Interviewer: How does a small protein grip a surface where greasy side chains, which favor burial, lie beside lysines and arginines, which favor water? That is the problem posed by the ATP-cone domain of the transcriptional repressor NrdR from Nitrosomonas europaea.

The target sequence is: PQVIKQDGNRVEFNREKLYTSFARALHKRPVPTGQVDAAIERILQKLLGSGVQEISSRTIGEWVMQELYSLDKVAYIRFASVYRSFEDVGD

The starting minibinder, 86 residues long, is: SFFDELMSLMKKYVDKAVNNSEAIAEFISDLERLLRRVESKNPKLAKLIRLIISFLKIAKKELDGDDDGDGGGYAIFFFLDFVVNF

Modelled complex:
Amino acid sequence: PQVIKQDGNRVEFNREKLYTSFARALHKRPVPTGQVDAAIERILQKLLGSGVQEISSRTIGEWVMQELYSLDKVAYIRFASVYRSFEDVGD
Amino acid sequence: SFFDELMSLMKKYVDKAVNNSEAIAEFISDLERLLRRVESKNPKLAKLIRLIISFLKIAKKELDGDDDGDGGGYAIFFFLDFVVNF
């Protein structure tokens, strides 16, 4: 399915890009790679189970924050603080 | 707009700043220049820019090896990737 970015552009969902992004966020954090893979699988299942052709990046962002919370609270806190400030500006 | 300027800076540096301390410093410098223009005019945007700068400084210290390194600073690169590419 396609992701509708906040600037209105559309991109195809890219599992490898999402994995790379999680790996960057969790660099030096004590999180096994298997847990990261499972988190991405859960996001993919939510995306596919939704049945939509297009999904907003904000929805994916909420799913990412849910998974980061489970994986590593330090990474979650820092990502969420910046991301929520970004959402506030866009409102 | 100032928001469009911020988006342009993030797009410019999203791939350059990963594992590149000099590029992070350049990004910070450009962001500080933008922040000075924004501070009195858009408090929410100024807050966001200050947060981005703060986390970039943490990431730069971790990349340079100057920090004990809990790794939390690297979350900023996820944010940049996400905003630019998702």
């Amino acid at each position: 399915p396609q992701v509708i970015k906040q600037d209105g552009n559309r991109v195809e969902f890219n599992r490898e890009k999402l994995y790379t992004s999680f790996a960057r966020a969790l660099h030096k954090r004590p999180v096994p790679t298997g847990q990261v893979d499972a988190a991405i699988e859960r996001i993919l299942q939510k995306l596919l189970g939704s049945g939509v052709q297009e999904i907003s990046s904000r929805t994916i962002g909420e799913w990412v924050m849910q998974e980061l919370y489970s994986l590593d609270k330090v990474a979650y806190i820092r990502f969420a603080s910046v991301y929520r400030s970004f959402e506030d500006v866009g409102d | 707009s100032f928001f469009d300027e911020l988006m342009s800076l993030m797009k410019k540096y999203v791939d350059k700043a990963v594992n590149n301390s000099e590029a992070i410093a350049e990004f910070i410098s450009d962001l500080e220049r933008l922040l000075r223009r924004v501070e009195s005019k858009n408090p929410k945007l100024a807050k966001l820019i200050r947060l981005i700068i703060s986390f970039l400084k943490i990431a730069k210290k971790e990349l340079d090896g100057d920090d004990d390194g809990d790794g939390g600073g690297y979350a900023i690169f996820f944010f940049l990737d996400f905003v630019v590419n998702f």

Designer: The binder lays its fourth helix against the target, with helices 1 and 3 adding contacts. All the structures and binding effects discussed here come from computational prediction, not from experiments. Each mutant is compared with the parent, meaning the best design so far.

Interviewer: What does D81Q do in binder helix 4?

Designer: Predicted binding is unchanged. The aspartate hydrogen-bonds to target S21 and forms a salt bridge with target R24. Glutamine rests against the serine and hydrogen-bonds to the arginine, so a neutral polar group appears to serve about as well.

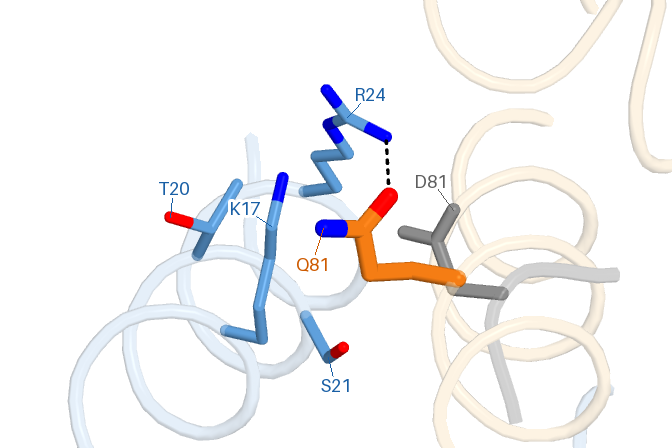
D81Q beside target K17, T20, S21 and R24, with the old side chain gray, the new one orange and target residues blue. These views use one predicted model apiece and draw its polar contacts as dashes; the text counts only contacts that most of the models share.

Interviewer: And Y74W, in the same helix?

Designer: The calculation has no real preference. Tyrosine lies against target H27 and K28, while tryptophan keeps only the histidine contact. The larger ring brings no evident advantage.

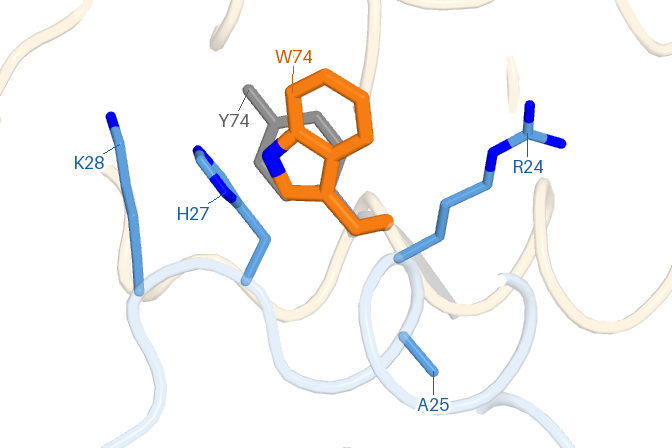
Y74W near target R24, A25, H27 and K28.

Interviewer: What about D81L?

Designer: Predicted binding stays level. Leucine trades the aspartate's polar bonds for packing against target T20, S21 and R24, and binder F77 loses touch with that arginine. Together with the glutamine result, this suggests the charge here is dispensable.

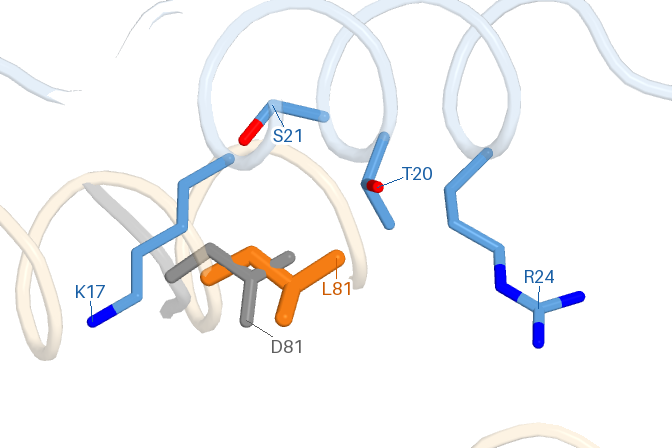
D81L with target K17, T20, S21 and R24.

Interviewer: How does F79Y fare, also in binder helix 4?

Designer: It is a predicted loss. The phenylalanine sits among target F79, V82, Y83 and F86. Tyrosine gives up the last two, touches target R78 and hydrogen-bonds to the backbone of target F79. Accommodating the hydroxyl probably draws the ring away from a hydrophobic patch that suits it.

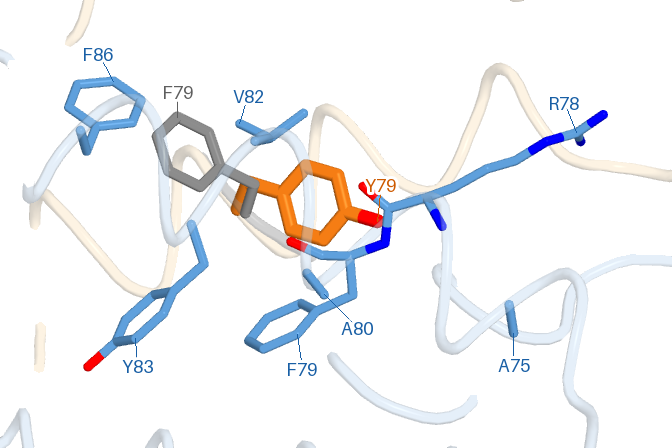
F79Y among target R78, F79, V82, Y83 and F86.

Interviewer: What happens with F55S/N85D, in helices 3 and 4?

Designer: Predicted binding is greatly improved, and this mutant becomes the parent. Aspartate keeps the asparagine's contact with target K17 and adds a salt bridge. Serine gives up most of the phenylalanine's packing on target R78 and V82, while binder I58 now reaches that arginine. Charge pairing, relief of crowding or both may help, but neither substitution is tested alone.

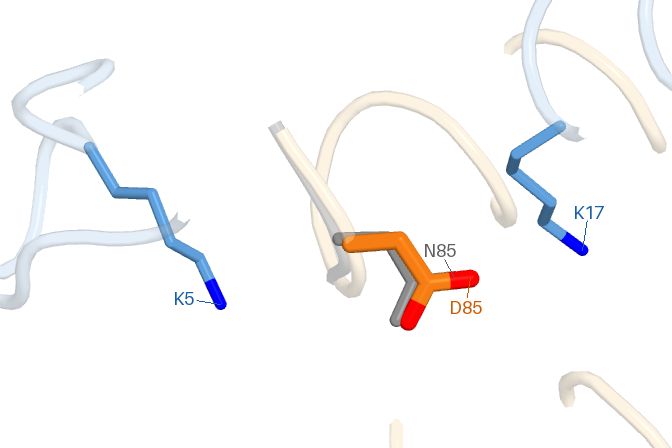
N85D with target K5 and K17.

Interviewer: And D70W, in the loop before helix 4?

Designer: There is no appreciable predicted change. Tryptophan retains the backbone hydrogen bond to target R29 but loses the aspartate's contact with target V74 and salt bridge to target R78. New interactions elsewhere, including a salt bridge from binder D15 to target R24, may compensate.

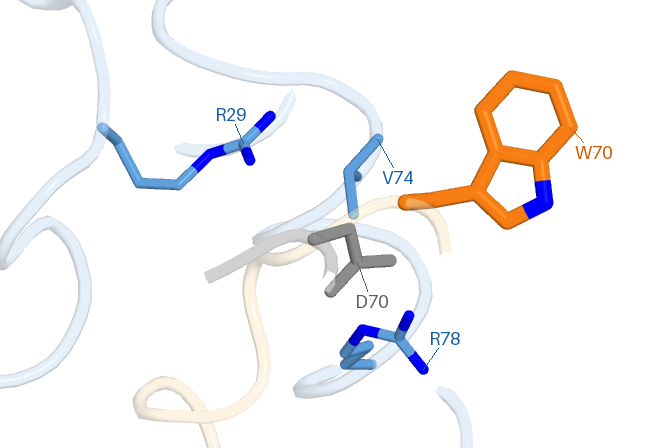
D70W near target R29, V74 and R78.

Interviewer: What comes of Y74W/D85A, at opposite ends of helix 4?

Designer: Predicted binding is reduced. Alanine still touches target K17 but cannot form the salt bridge, and tryptophan exchanges target K28 for R24. Since Y74W alone is neutral in the earlier parent, the missing charge is the likelier cause, though that remains an inference.

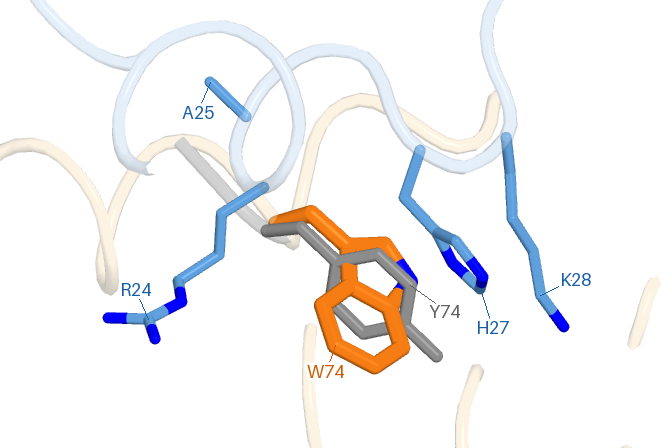
Y74W beside target R24, A25, H27 and K28.

Interviewer: How about L6F/F78P, in helices 1 and 4?

Designer: The calculation strongly disfavors the pair. Binder F6 gains a contact with target F86, but proline loses the phenylalanine's reach to target L18, F22, V64 and L68. Proline also lacks the amide hydrogen that a helix uses for bonding, so backbone strain is plausible, although the two effects cannot be separated.

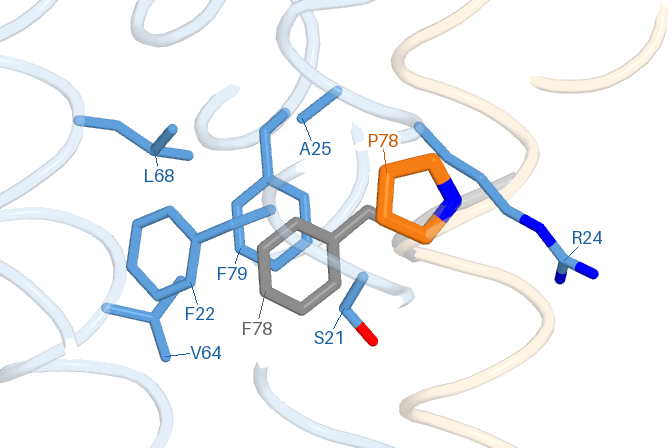
F78P among target S21, F22, R24, A25, V64, L68 and F79.

Interviewer: And F78L on its own?

Designer: That gives a predicted gain and is carried forward. Leucine keeps target S21, F22, A25, L68 and F79 as neighbors while releasing L18 and V64. Binder F82 now picks up target V64, so the smaller side chain may let the helix settle more comfortably.

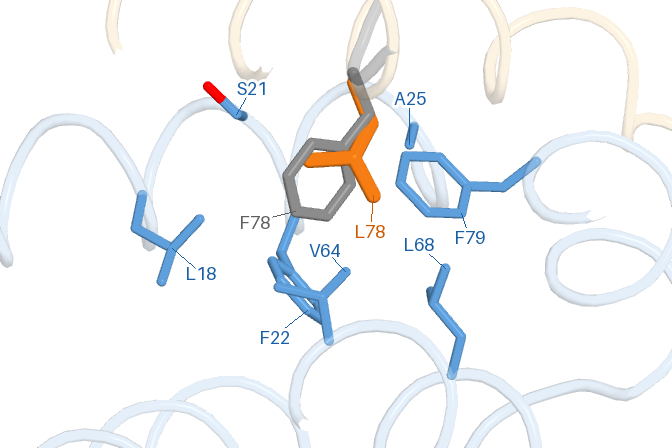
F78L among target L18, S21, F22, A25, V64, L68 and F79.

Interviewer: What does D15L do in helix 1?

Designer: It leaves predicted binding where it is. The aspartate only grazes target K17, and leucine finds no consistent partner, so little changes at the interface.

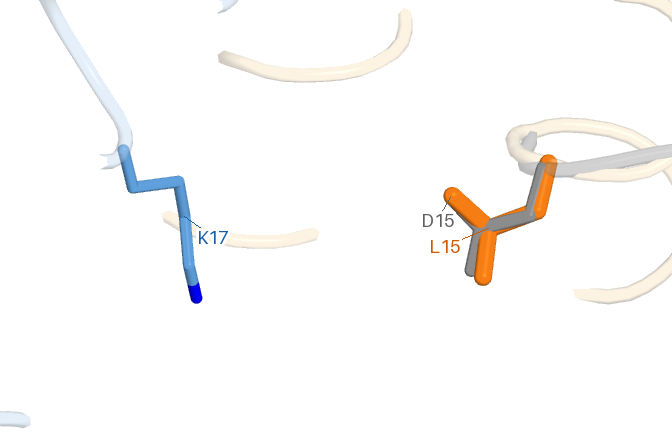
D15L with target K17.

Interviewer: What about I58Y/D70L, in helix 3 and the following loop?

Designer: The result is a predicted loss. Tyrosine keeps the isoleucine's contact with target R78 and adds a hydrogen bond, while leucine removes the salt bridge to that arginine. Other polar bonds form to target H27 and K28, but helix 4 loses contacts with target A25 and V64. These mixed changes offer no clear explanation.

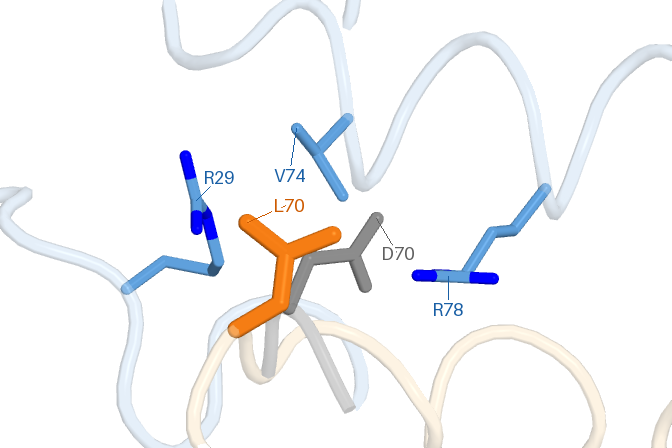
D70L near target R29, V74 and R78.

Interviewer: And L78G, back in helix 4?

Designer: Predicted binding is improved, making this the new parent. Glycine only brushes the target where leucine packs against it. Elsewhere, binder V14 gains a backbone hydrogen bond and D15 a salt bridge, both to target R24, although binder D70 loses its bridge to target R78. Glycine usually destabilizes helices, but less bulk here may allow a better overall fit.

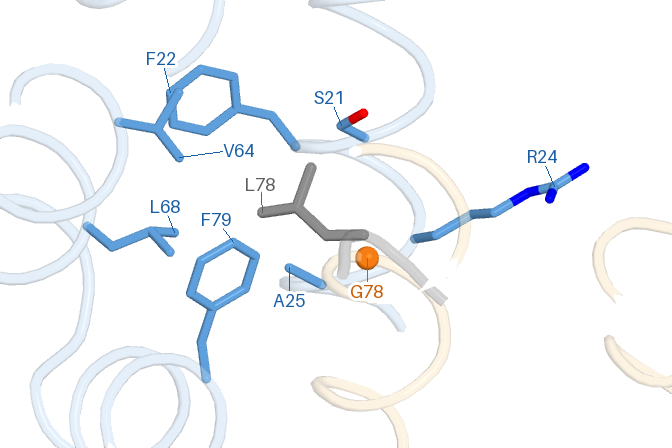
L78G among target S21, F22, R24, A25, L68 and F79.

Interviewer: How does A75L fare, one turn earlier in the binder?

Designer: Predicted binding is sharply reduced. The alanine nestles against target A75, R78 and F79, whereas leucine swaps target A75 for A25. Binder I58 and I76 also lose their respective contacts with target R78 and V82, suggesting that the extra bulk wedges the surfaces apart.

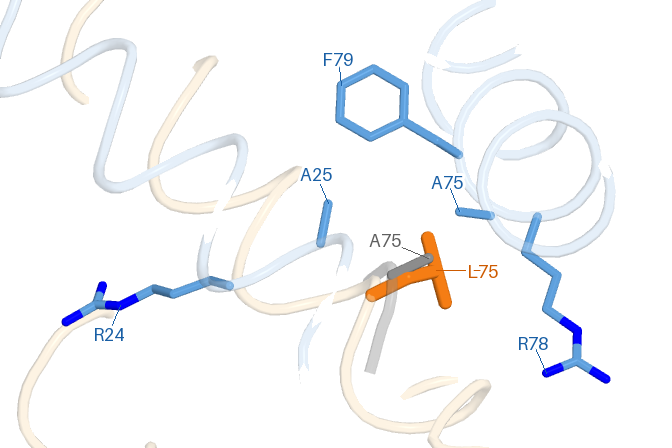
A75L with target R24, A25, A75, R78 and F79.

Interviewer: What about L51I in helix 3?

Designer: It is neutral in the calculation. Leucine skims target S81 and S85, while isoleucine rests on target V82. That added hydrophobic contact is apparently too minor to matter.

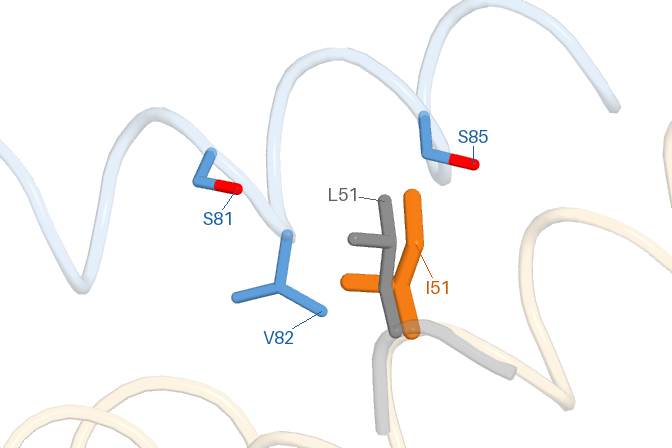
L51I near target S81, V82 and S85.

Interviewer: And L48K, in the same helix?

Designer: That brings a large predicted loss. Leucine lies against target S85, F86 and V89. Lysine keeps the latter two and hydrogen-bonds to the backbone of target F86, but binder F3 and L45 both lose target V89. A charge probably disrupts this hydrophobic cluster and is costly to remove from water.

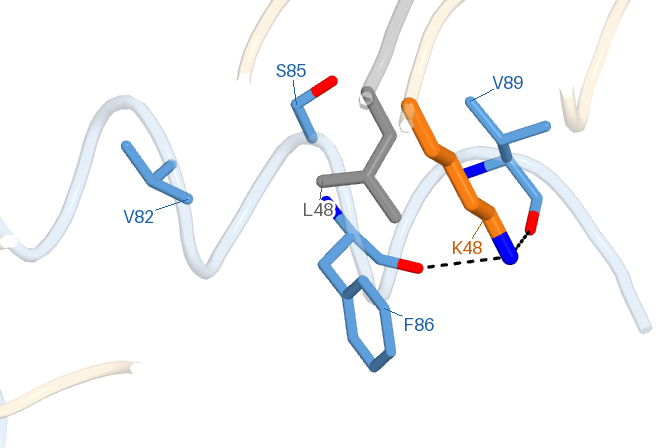
L48K beside target V82, S85, F86 and V89.

Interviewer: What does V14K do in helix 1?

Designer: Predicted binding is essentially unchanged. The hydrogen bond to target R24 uses the binder's backbone and survives the substitution. Lysine puts a like charge near that arginine, but its flexibility may limit the repulsion.

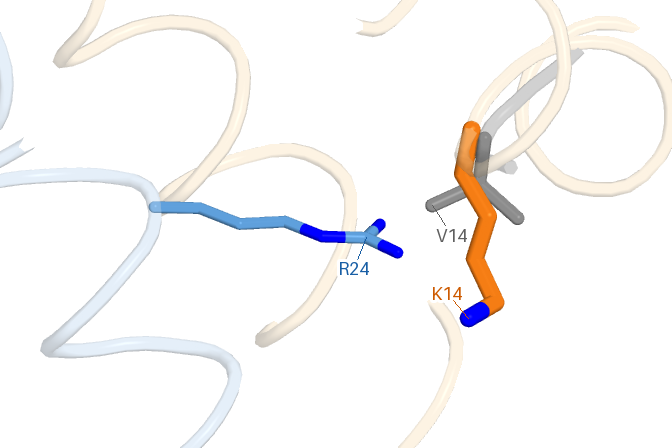
V14K with target R24.

Interviewer: How about F3Q/G78S, in helices 1 and 4?

Designer: This mutant is heavily disfavored by the calculation. Glutamine keeps target V89 but loses the aromatic contact with target F86. Serine presses on target S21, R24, A25 and F79, which glycine hardly meets, and hydrogen-bonds to the backbone of S21. Binder V14 also loses its bond to target R24. Either a weakened hydrophobic cluster or an awkwardly placed hydroxyl could be responsible.

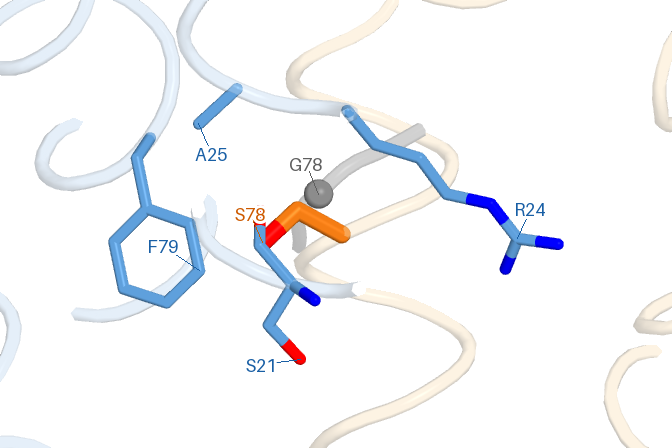
G78S among target S21, R24, A25 and F79.

Interviewer: And V14K/G72S, in helix 1 and at the start of helix 4?

Designer: Neither a gain nor a loss is predicted. Lysine again keeps the backbone bond to target R24. Serine packs against and hydrogen-bonds to target R78, which glycine only grazes. With V14K neutral alone, this extra bond seems to add little, perhaps because it replaces bonds to water.

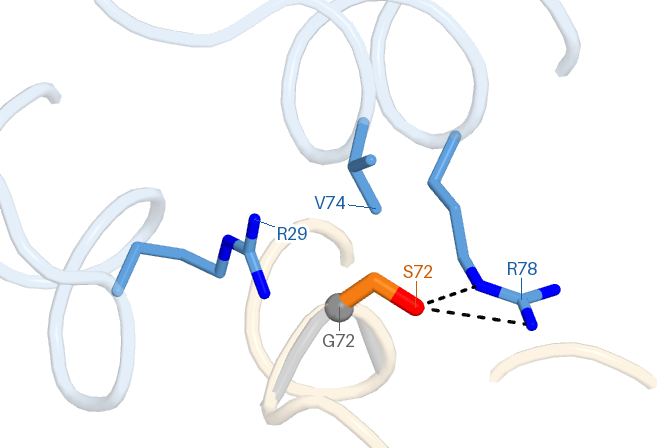
G72S near target R29, V74 and R78.

Interviewer: Which design comes out best overall?

Designer: The one carrying F55S/F78G/N85D, whose predicted binding is greatly improved over the start and whose interface is modelled with confidence.

Its sequence is: SFFDELMSLMKKYVDKAVNNSEAIAEFISDLERLLRRVESKNPKLAKLIRLIISSLKIAKKELDGDDDGDGGGYAIFGFLDFVVDF

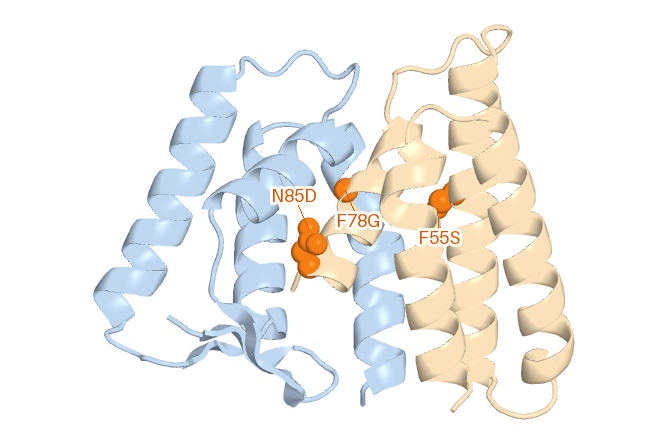
The final complex, with the target pale blue, the binder pale orange and side chains that differ from the start as orange spheres.

Interviewer: So what does this target want from a binder?

Designer: The predictions favor hydrophobic side chains around target V82, Y83, F86 and V89, supplied by binder F3, M7, L45, L48, I76, F79 and V83. Single substitutions support this most directly at binder L48 and F79. Binder F82 and F86 add aromatic packing around target I60, though neither is varied.

Along helix 4, the calculation prefers small residues at two places: alanine at binder position 75 and glycine at 78. It also favors serine at 55 together with aspartate at 85, which lies against target K17, although their salt bridge is absent from the final model. Binder positions 14, 15, 51, 70, 74 and 81 tolerate the single substitutions tried.

The predictions argue against bulk at binder position 75, a positive charge at 48 and a hydroxyl on the ring at 79. Proline or serine at 78, glutamine at 3, tyrosine at 58 and alanine at 85 are also suspect, but each appears only within a disfavored pair. Overall, the predictions seem to favor a close, uncrowded fit with intact hydrophobic clusters over extra hydrogen bonds.